Designing a nanobody against UPF0248 protein AYL30_005480

The surface covered by this nanobody ran from the end of a helix and its following loop across to neighbouring strands, mixing hydrophobic side chains with charged ones. It belonged to UPF0248 protein AYL30_005480 from Candidatus Bathyarchaeota. All structures and binding outcomes here were computed, not measured.

Target sequence: MPKKPRSREIIEQILWDKRFKAEDYILSYVHRGAVGERRNIPLNRILNVKHSWISFIDEEGVESRIPLHRVVEIRNVKTGRRVWAKASA

Starting nanobody: QVQLQESGGGLVQAGDSLRLSCAASGRASSNYGMGWFRQAPGKEREFVAASSDTNYYADSVKGRFTISRNNAKNTVYLQMNSLKPEDTAVYYCVASRFHSSDLLDHEGRYQYWGQGTQVTVSS

Predicted structure:
């Protein structure tokens, strides 16, 4: 069986491959760590992807970054399909 | 993994033209957005132009500068006409492996940067 790709690999594929429209995908991440509050980033707002973190422009127009381990879900907003999800702890 | 090499900079007089070239080597792809930033002494770097799904320009250069691209050679060009002393800067070729045209005017979008080529426009 093929190994499940990392969230980074899915994010990079969507950003590189012209067959994907980055604006059709949303990434959800844990904002506060301990409480289940989540925030969403449309993938067309991602500036860059590093080995362990991503940078993006938030809703207020400010550059921010998050560690990749905080990413919990990536989905297509037009179909509702989850293309990546973190395993339940 | 991608290297960018600029050429074509120099010293010219106001009203002259210059053409900059930038060749991408290594694992570059025609999907890469390529473009130019510039930095004048004592100023922040600013966006000049980018070629992605179409061509994008900073307002300060629209109508005077033209970006063009040879995808087969992974090379981008910047034709600079009607040069002014305020165009004096180091010009950096930039490339992004991401295809989206959003945020092209943001330097954080670009993973690859050339060493820069000096353009000096005297009055």
């Amino acid at each position: 069986m093929p190994k499940k790709p990392r969230s980074r690999e899915i994010i990079e594929q969507i950003l590189w491959d012209k067959r994907f429209k980055a604006e059709d995908y949303i990434l959800s991440y844990v904002h506060r760590g301990a409480v289940g509050e989540r925030r969403n980033i449309p993938l067309n707002r991602i500036l860059n992807v590093k080995h362990s973190w991503i940078s993006f422009i938030d809703e207020e127009g400010v550059e921010s970054r998050i560690p990749l381990h905080r990413v919990v879900e990536i989905r297509n907003v037009k179909t509702g399909r989850r293309v990546w999800a973190k395993a339940s702890a | 993994q991608v290297q960018l090499q600029e050429s074509g900079g120099g010293l010219v007089q106001a009203g002259d033209s210059l053409r900059l070239s930038c060749a991408a080597s290594g694992r570059a792809s025609s999907n890469y957005g390529m473009g130019w930033f510039r930095q004048a002494p004592g100023k922040e770097r600013e966006f000049v132009a980018a070629s992605s799904d179409t061509n994008y320009y900073a307002d300060s250069v629209k109508g005077r500068f033209t970006i063009s691209r040879n995808n087969a050679k992974n090379t981008v060009y910047l034709q600079m006409n009607s040069l002014k002393p305020e165009d004096t800067a180091v010009y950096y070729c930039v490339a992004s492996r991401f295809h989206s045209s959003d945020l092209l005017d943001h330097e954080g979008r670009y993973q690859y940067w050339g060493q820069g080529t000096q353009v000096t426009v005297s009055s």

Positions are numbered sequentially along each chain, without an antibody numbering scheme. The starting design served as the first lead, and each candidate was built from the current lead and compared with it. Replacements were always in the binder, with positions 29 to 32 in CDR1 and 97 to 111 in CDR3.

1. The first candidate combined F to W at position 98, S to E at position 100 and H to M at position 106. Computed binding went down sharply. Binder F98 had rested against target L15, N48 and V49, and H106 against target L47 and I57, while S100 hardly reached the target. The larger indole may have fitted poorly, but no reliable pose emerged to show it.

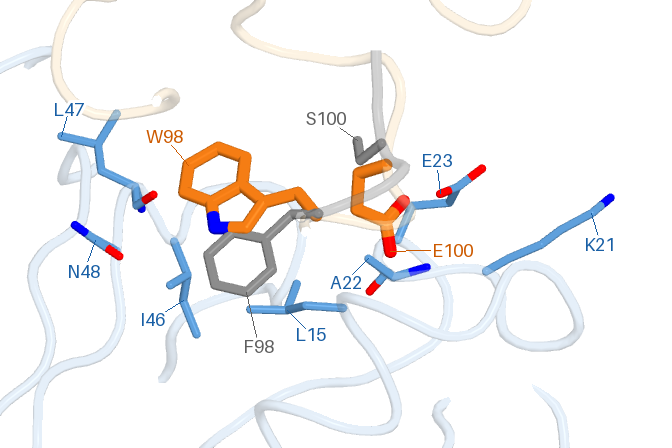
F to W at position 98 and S to E at position 100 are overlaid on the lead's pose near target L15, E23 and N48, with old side chains gray, new ones orange and target residues blue. Throughout, dashed lines are the polar contacts of just the one model drawn; only those that persist from model to model count as bonds in the text.

2. Next came Y to E at position 32, H to R at position 99 and R to T at position 109. This was a far poorer predicted binder, with no dependable placement. Binder H99 had hydrogen-bonded to the backbone of target I14, L15, D17 and F20, and R109 to that of target I46. Y32 had only grazed target W16. The loss could not be assigned to one replacement.

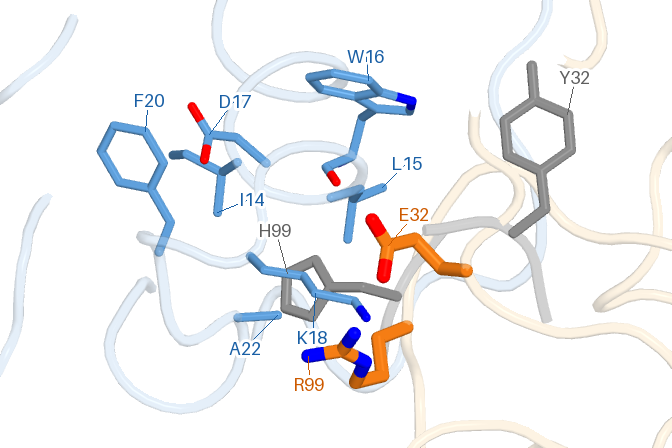
H to R at position 99 and Y to E at position 32 are overlaid on the lead's pose beside target I14 through K18 and F20.

3. With S to A at position 29, Y to D at position 32 and L to I at position 103, the nanobody was predicted to bind more weakly. Binder D32 gained a salt bridge to target K18, I103 kept leucine's contacts with target R45, L47 and I57, and A29 made no lasting contact. However, binder N31 left target K18, and H99 lost its bond to target I14 and its packing against L15. The new charge pair apparently did not compensate.

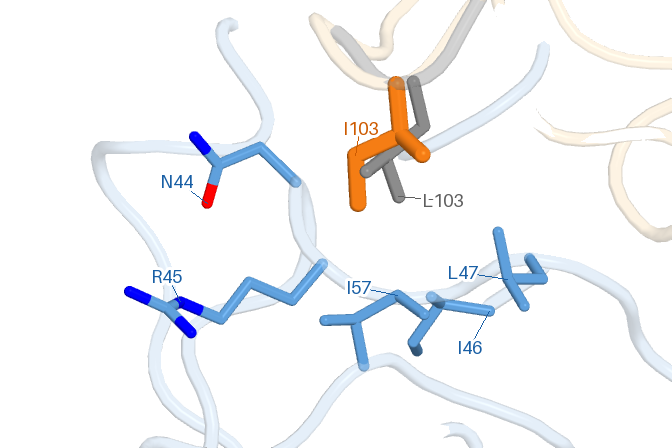
L to I at position 103 is shown with target R45, L47 and I57.

4. Pairing N to L at position 31 with H to K at position 99 gave a much poorer predicted binder. Binder N31 and H99 had both lain against target K18. Lysine offers one charged tip in place of histidine's flat ring and may have suited the backbone site badly, though the new arrangement was uncertain.

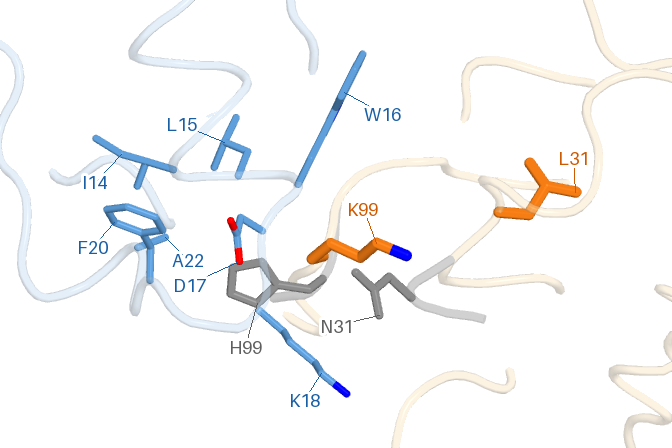
H to K at position 99 and N to L at position 31 are shown near target W16, D17 and K18.

5. After R to H at position 97 and R to L at position 109, computed binding fell steeply. Binder R97 had formed a salt bridge with target E12, which a shorter, mostly neutral histidine would struggle to keep. Leucine's side chain could not donate a hydrogen bond to target I46. No convincing complex formed.

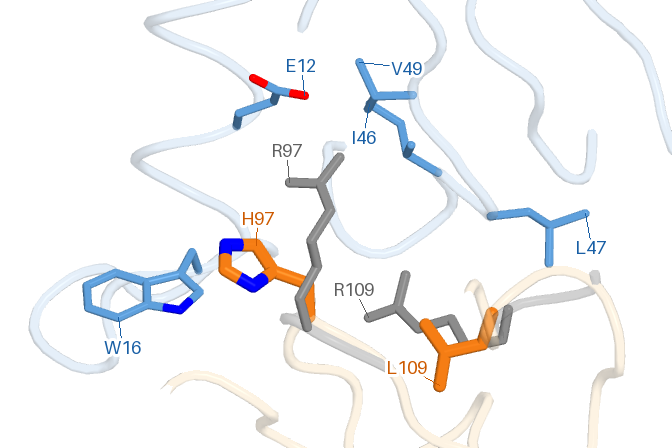
R to H at position 97 and R to L at position 109 are overlaid on the lead's pose near target E12, I46 and L47.

6. This candidate carried N to S at position 31, L to V at position 103 and G to F at position 108. It was expected to be a much weaker binder, and its pose was unresolved. Valine may have fallen short of target L47 and I57, or phenylalanine may have crowded the place where glycine had skimmed target L47 and N48.

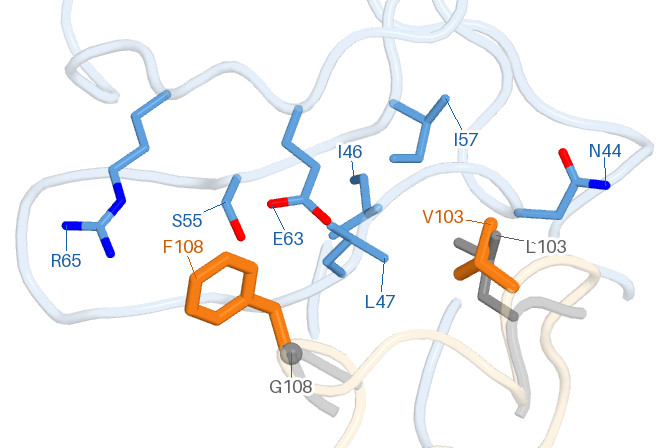
L to V at position 103 and G to F at position 108 are shown near target L47, I57 and E63.

7. Replacing R to W at position 109 and Q to A at position 111 sent computed binding far down. The original side chains had hydrogen-bonded to target I46 and N48, respectively. A rigid indole and a methyl group probably could not reproduce that pair, although no trustworthy pose confirmed this.

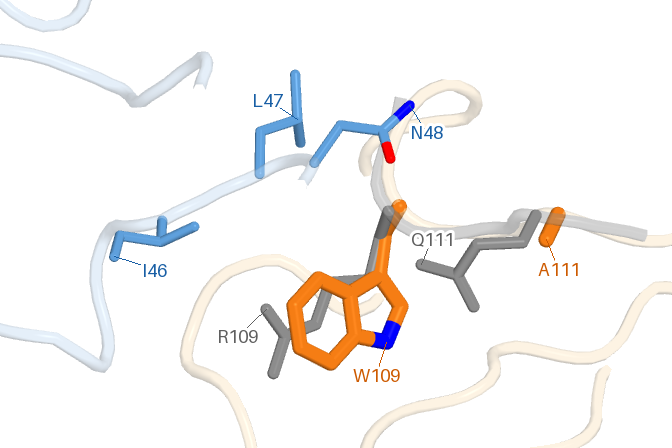
R to W at position 109 and Q to A at position 111 are shown with target I46, L47 and N48.

8. The replacements R to Y at position 97, F to Q at position 98 and L to S at position 103 made a far poorer predicted binder. They removed the charge facing target E12 and put polar groups where hydrophobic ones had covered target L15, V49, L47 and I57. Any of these could explain the lack of a settled pose.

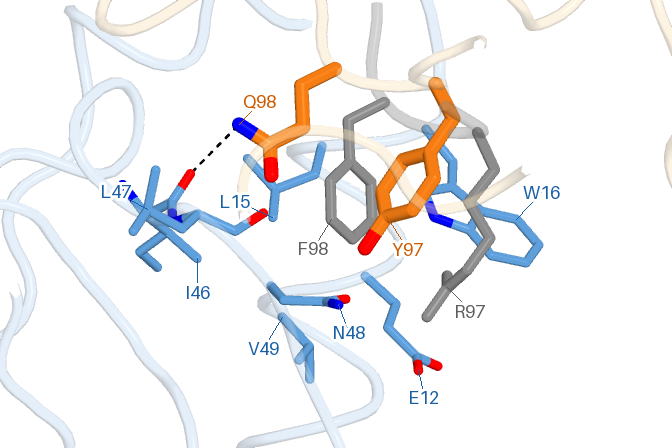
R to Y at position 97 and F to Q at position 98 are shown near target E12, L15 and V49.

9. With H to G at position 99 and G to R at position 108, the candidate was predicted to bind much more weakly and could not be placed reliably. Glycine left no side chain to meet the backbone around target D17 and F20, while arginine added bulk near target L47 and N48.

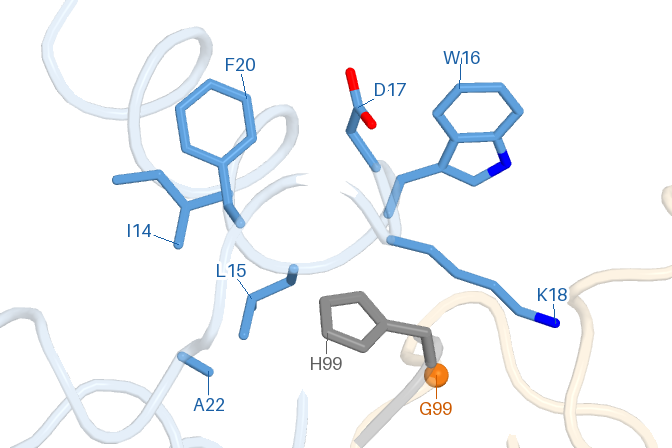
H to G at position 99 is overlaid on the lead's pose beside target L15, D17 and F20.

10. Then came N to D at position 31, R to G at position 97 and L to N at position 103. Computed binding dropped a long way, leaving no clear pose. Aspartate might have complemented target K18, but the partner for target E12 was gone, and polar asparagine was probably a poor match for target L47 and I57.

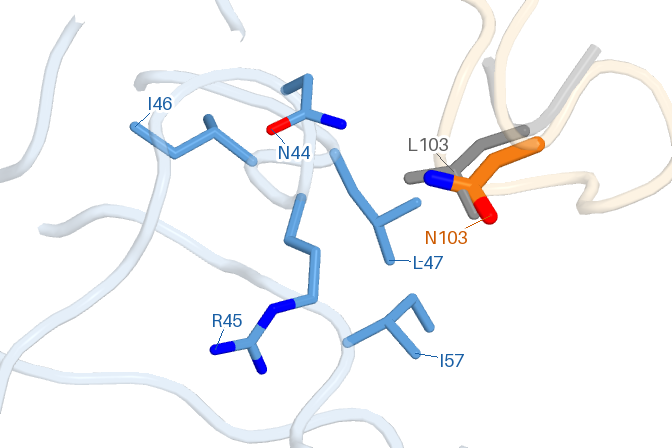
L to N at position 103 is shown with target R45, L47 and I57.

11. A candidate with N to S at position 31, H to E at position 99 and H to D at position 106 was expected to be a far weaker binder. Its placement was uncertain. Glutamate ordinarily cannot donate hydrogen bonds to backbone carbonyls, and aspartate put a charge where histidine had covered hydrophobic target L47 and I57.

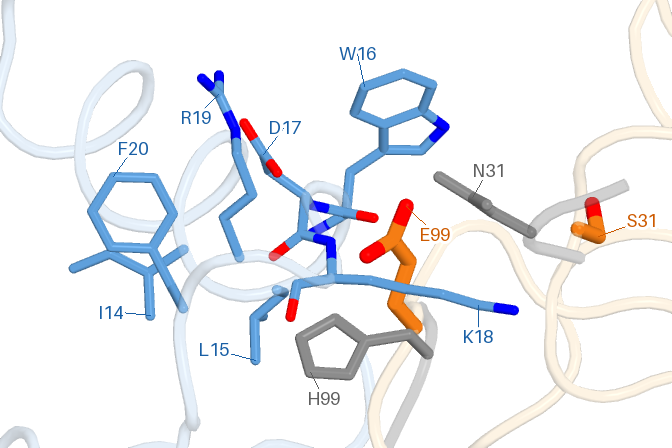
H to E at position 99 and N to S at position 31 are overlaid on the lead's pose near target W16, D17 and K18.

12. Combining R to A at position 97 with R to L at position 109 pushed computed binding well down. As in candidate 5, the side chains bonding to target E12 and I46 disappeared together, and no credible pose remained. At least one of these arginines therefore seemed important.

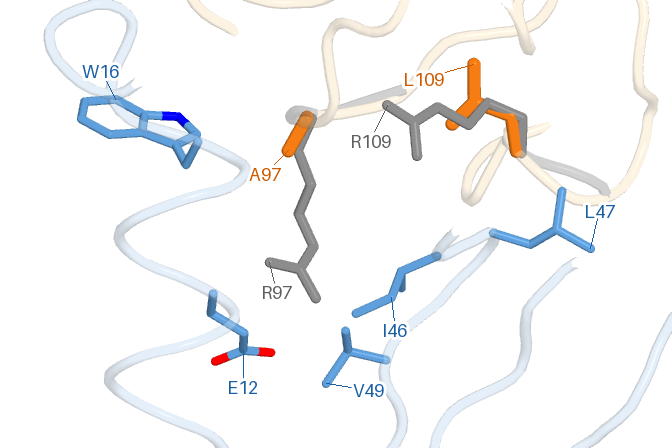
R to A at position 97 and R to L at position 109 are overlaid on the lead's pose near target E12, I46 and L47.

13. Here the replacements were S to G at position 100, D to L at position 102 and G to R at position 108. The result was a much poorer predicted binder without a firm pose. Binder D102 had hydrogen-bonded to target N44 but also sat near the like charge of target E23, and leucine removed both effects. Bulk at position 108, shared with candidates 6 and 9, was one possible cause.

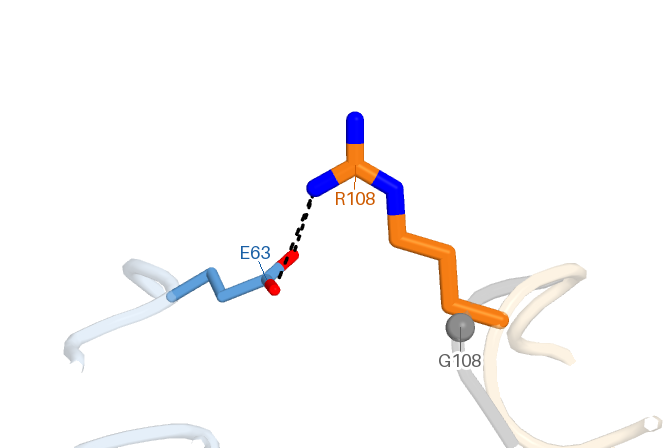
G to R at position 108 is shown with target E63.

14. This candidate brought together H to R at position 99, S to A at position 100 and D to A at position 102. Computed binding went up, and it became the current lead. Binder R99 hydrogen-bonded to the backbone of target L15, W16, D17 and F20, a setting suited to arginine's several donors. A100 made no persistent contact, and A102 gave up the bond to target N44 but shed the charge near E23. Binder N31 gained a bond to the backbone of target W16, and F98 now touched target E12. No replacement could take sole credit, but candidate 2's loss evidently had not come from R99 alone.

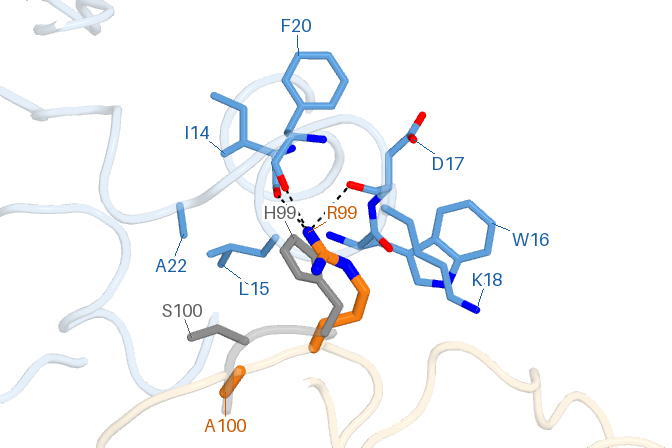
H to R at position 99 and S to A at position 100 are shown near target L15, W16, D17 and F20.

15. Adding N to S at position 31 and Y to R at position 32 gave a nanobody predicted to bind more tightly, and both were carried forward. Binder S31 let go of target W16, while R32 took over the packing and backbone hydrogen bond there. Tyrosine had only brushed that residue, so arginine's reach may have helped, though it was not tried alone.

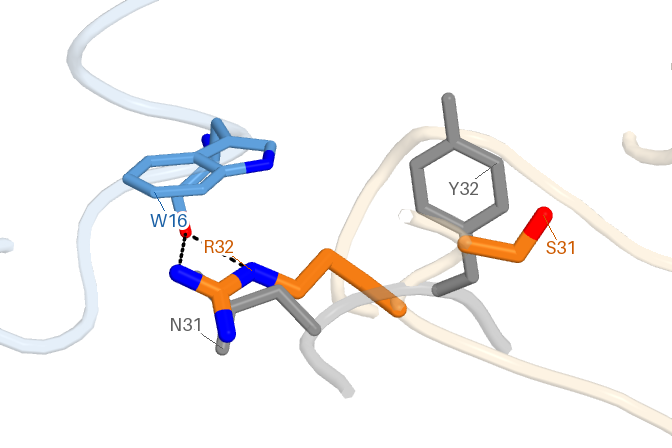
N to S at position 31 and Y to R at position 32 are shown beside target W16, with the earlier binder overlaid on the new pose.

16. With R to D at position 99 and H to V at position 106, the candidate was expected to be a far weaker binder, and the lead stayed. No reliable pose was found. Short, negative aspartate probably could not replace arginine's bonds to the backbone of target D17 and F20, and valine may have covered less of target L47 and I57.

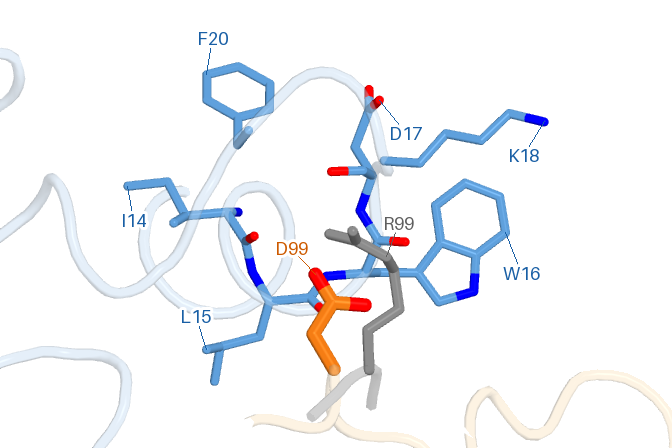
R to D at position 99 is overlaid on the lead's pose beside target D17, K18 and F20.

The best design was candidate 15, a far better predicted binder than the start, with a confidently modelled interface. It carried S31, R32, R99, A100 and A102.

Final nanobody: QVQLQESGGGLVQAGDSLRLSCAASGRASSSRGMGWFRQAPGKEREFVAASSDTNYYADSVKGRFTISRNNAKNTVYLQMNSLKPEDTAVYYCVASRFRASALLDHEGRYQYWGQGTQVTVSS

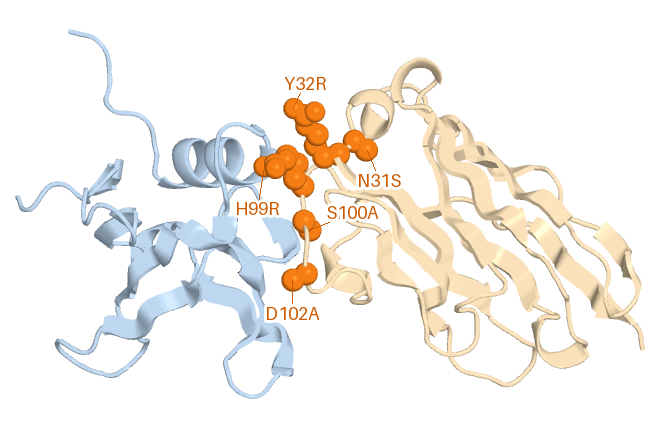
The final complex shows the target in pale blue, the binder in pale orange and the side chains that differ from the start as orange spheres.

Every candidate changed several positions, so the preferences of this target remained inferences. The predictions favored hydrogen-bond donors facing its exposed backbone: binder R99 at target D17 and F20, R32 at W16, and R109 at I46. They favored a positive R97 opposite target E12 and a polar Q111 at target N48. Hydrophobic cover came from binder F98 over target L15 and V49, and from L103 and H106 over target L47 and I57. Small residues suited binder positions 100, 102 and 108. The predictions went against candidates with acid, glycine or lysine at position 99, acid at 32, smaller or polar residues at 103, bulk at 108, or loss of the arginine at 97 or 109.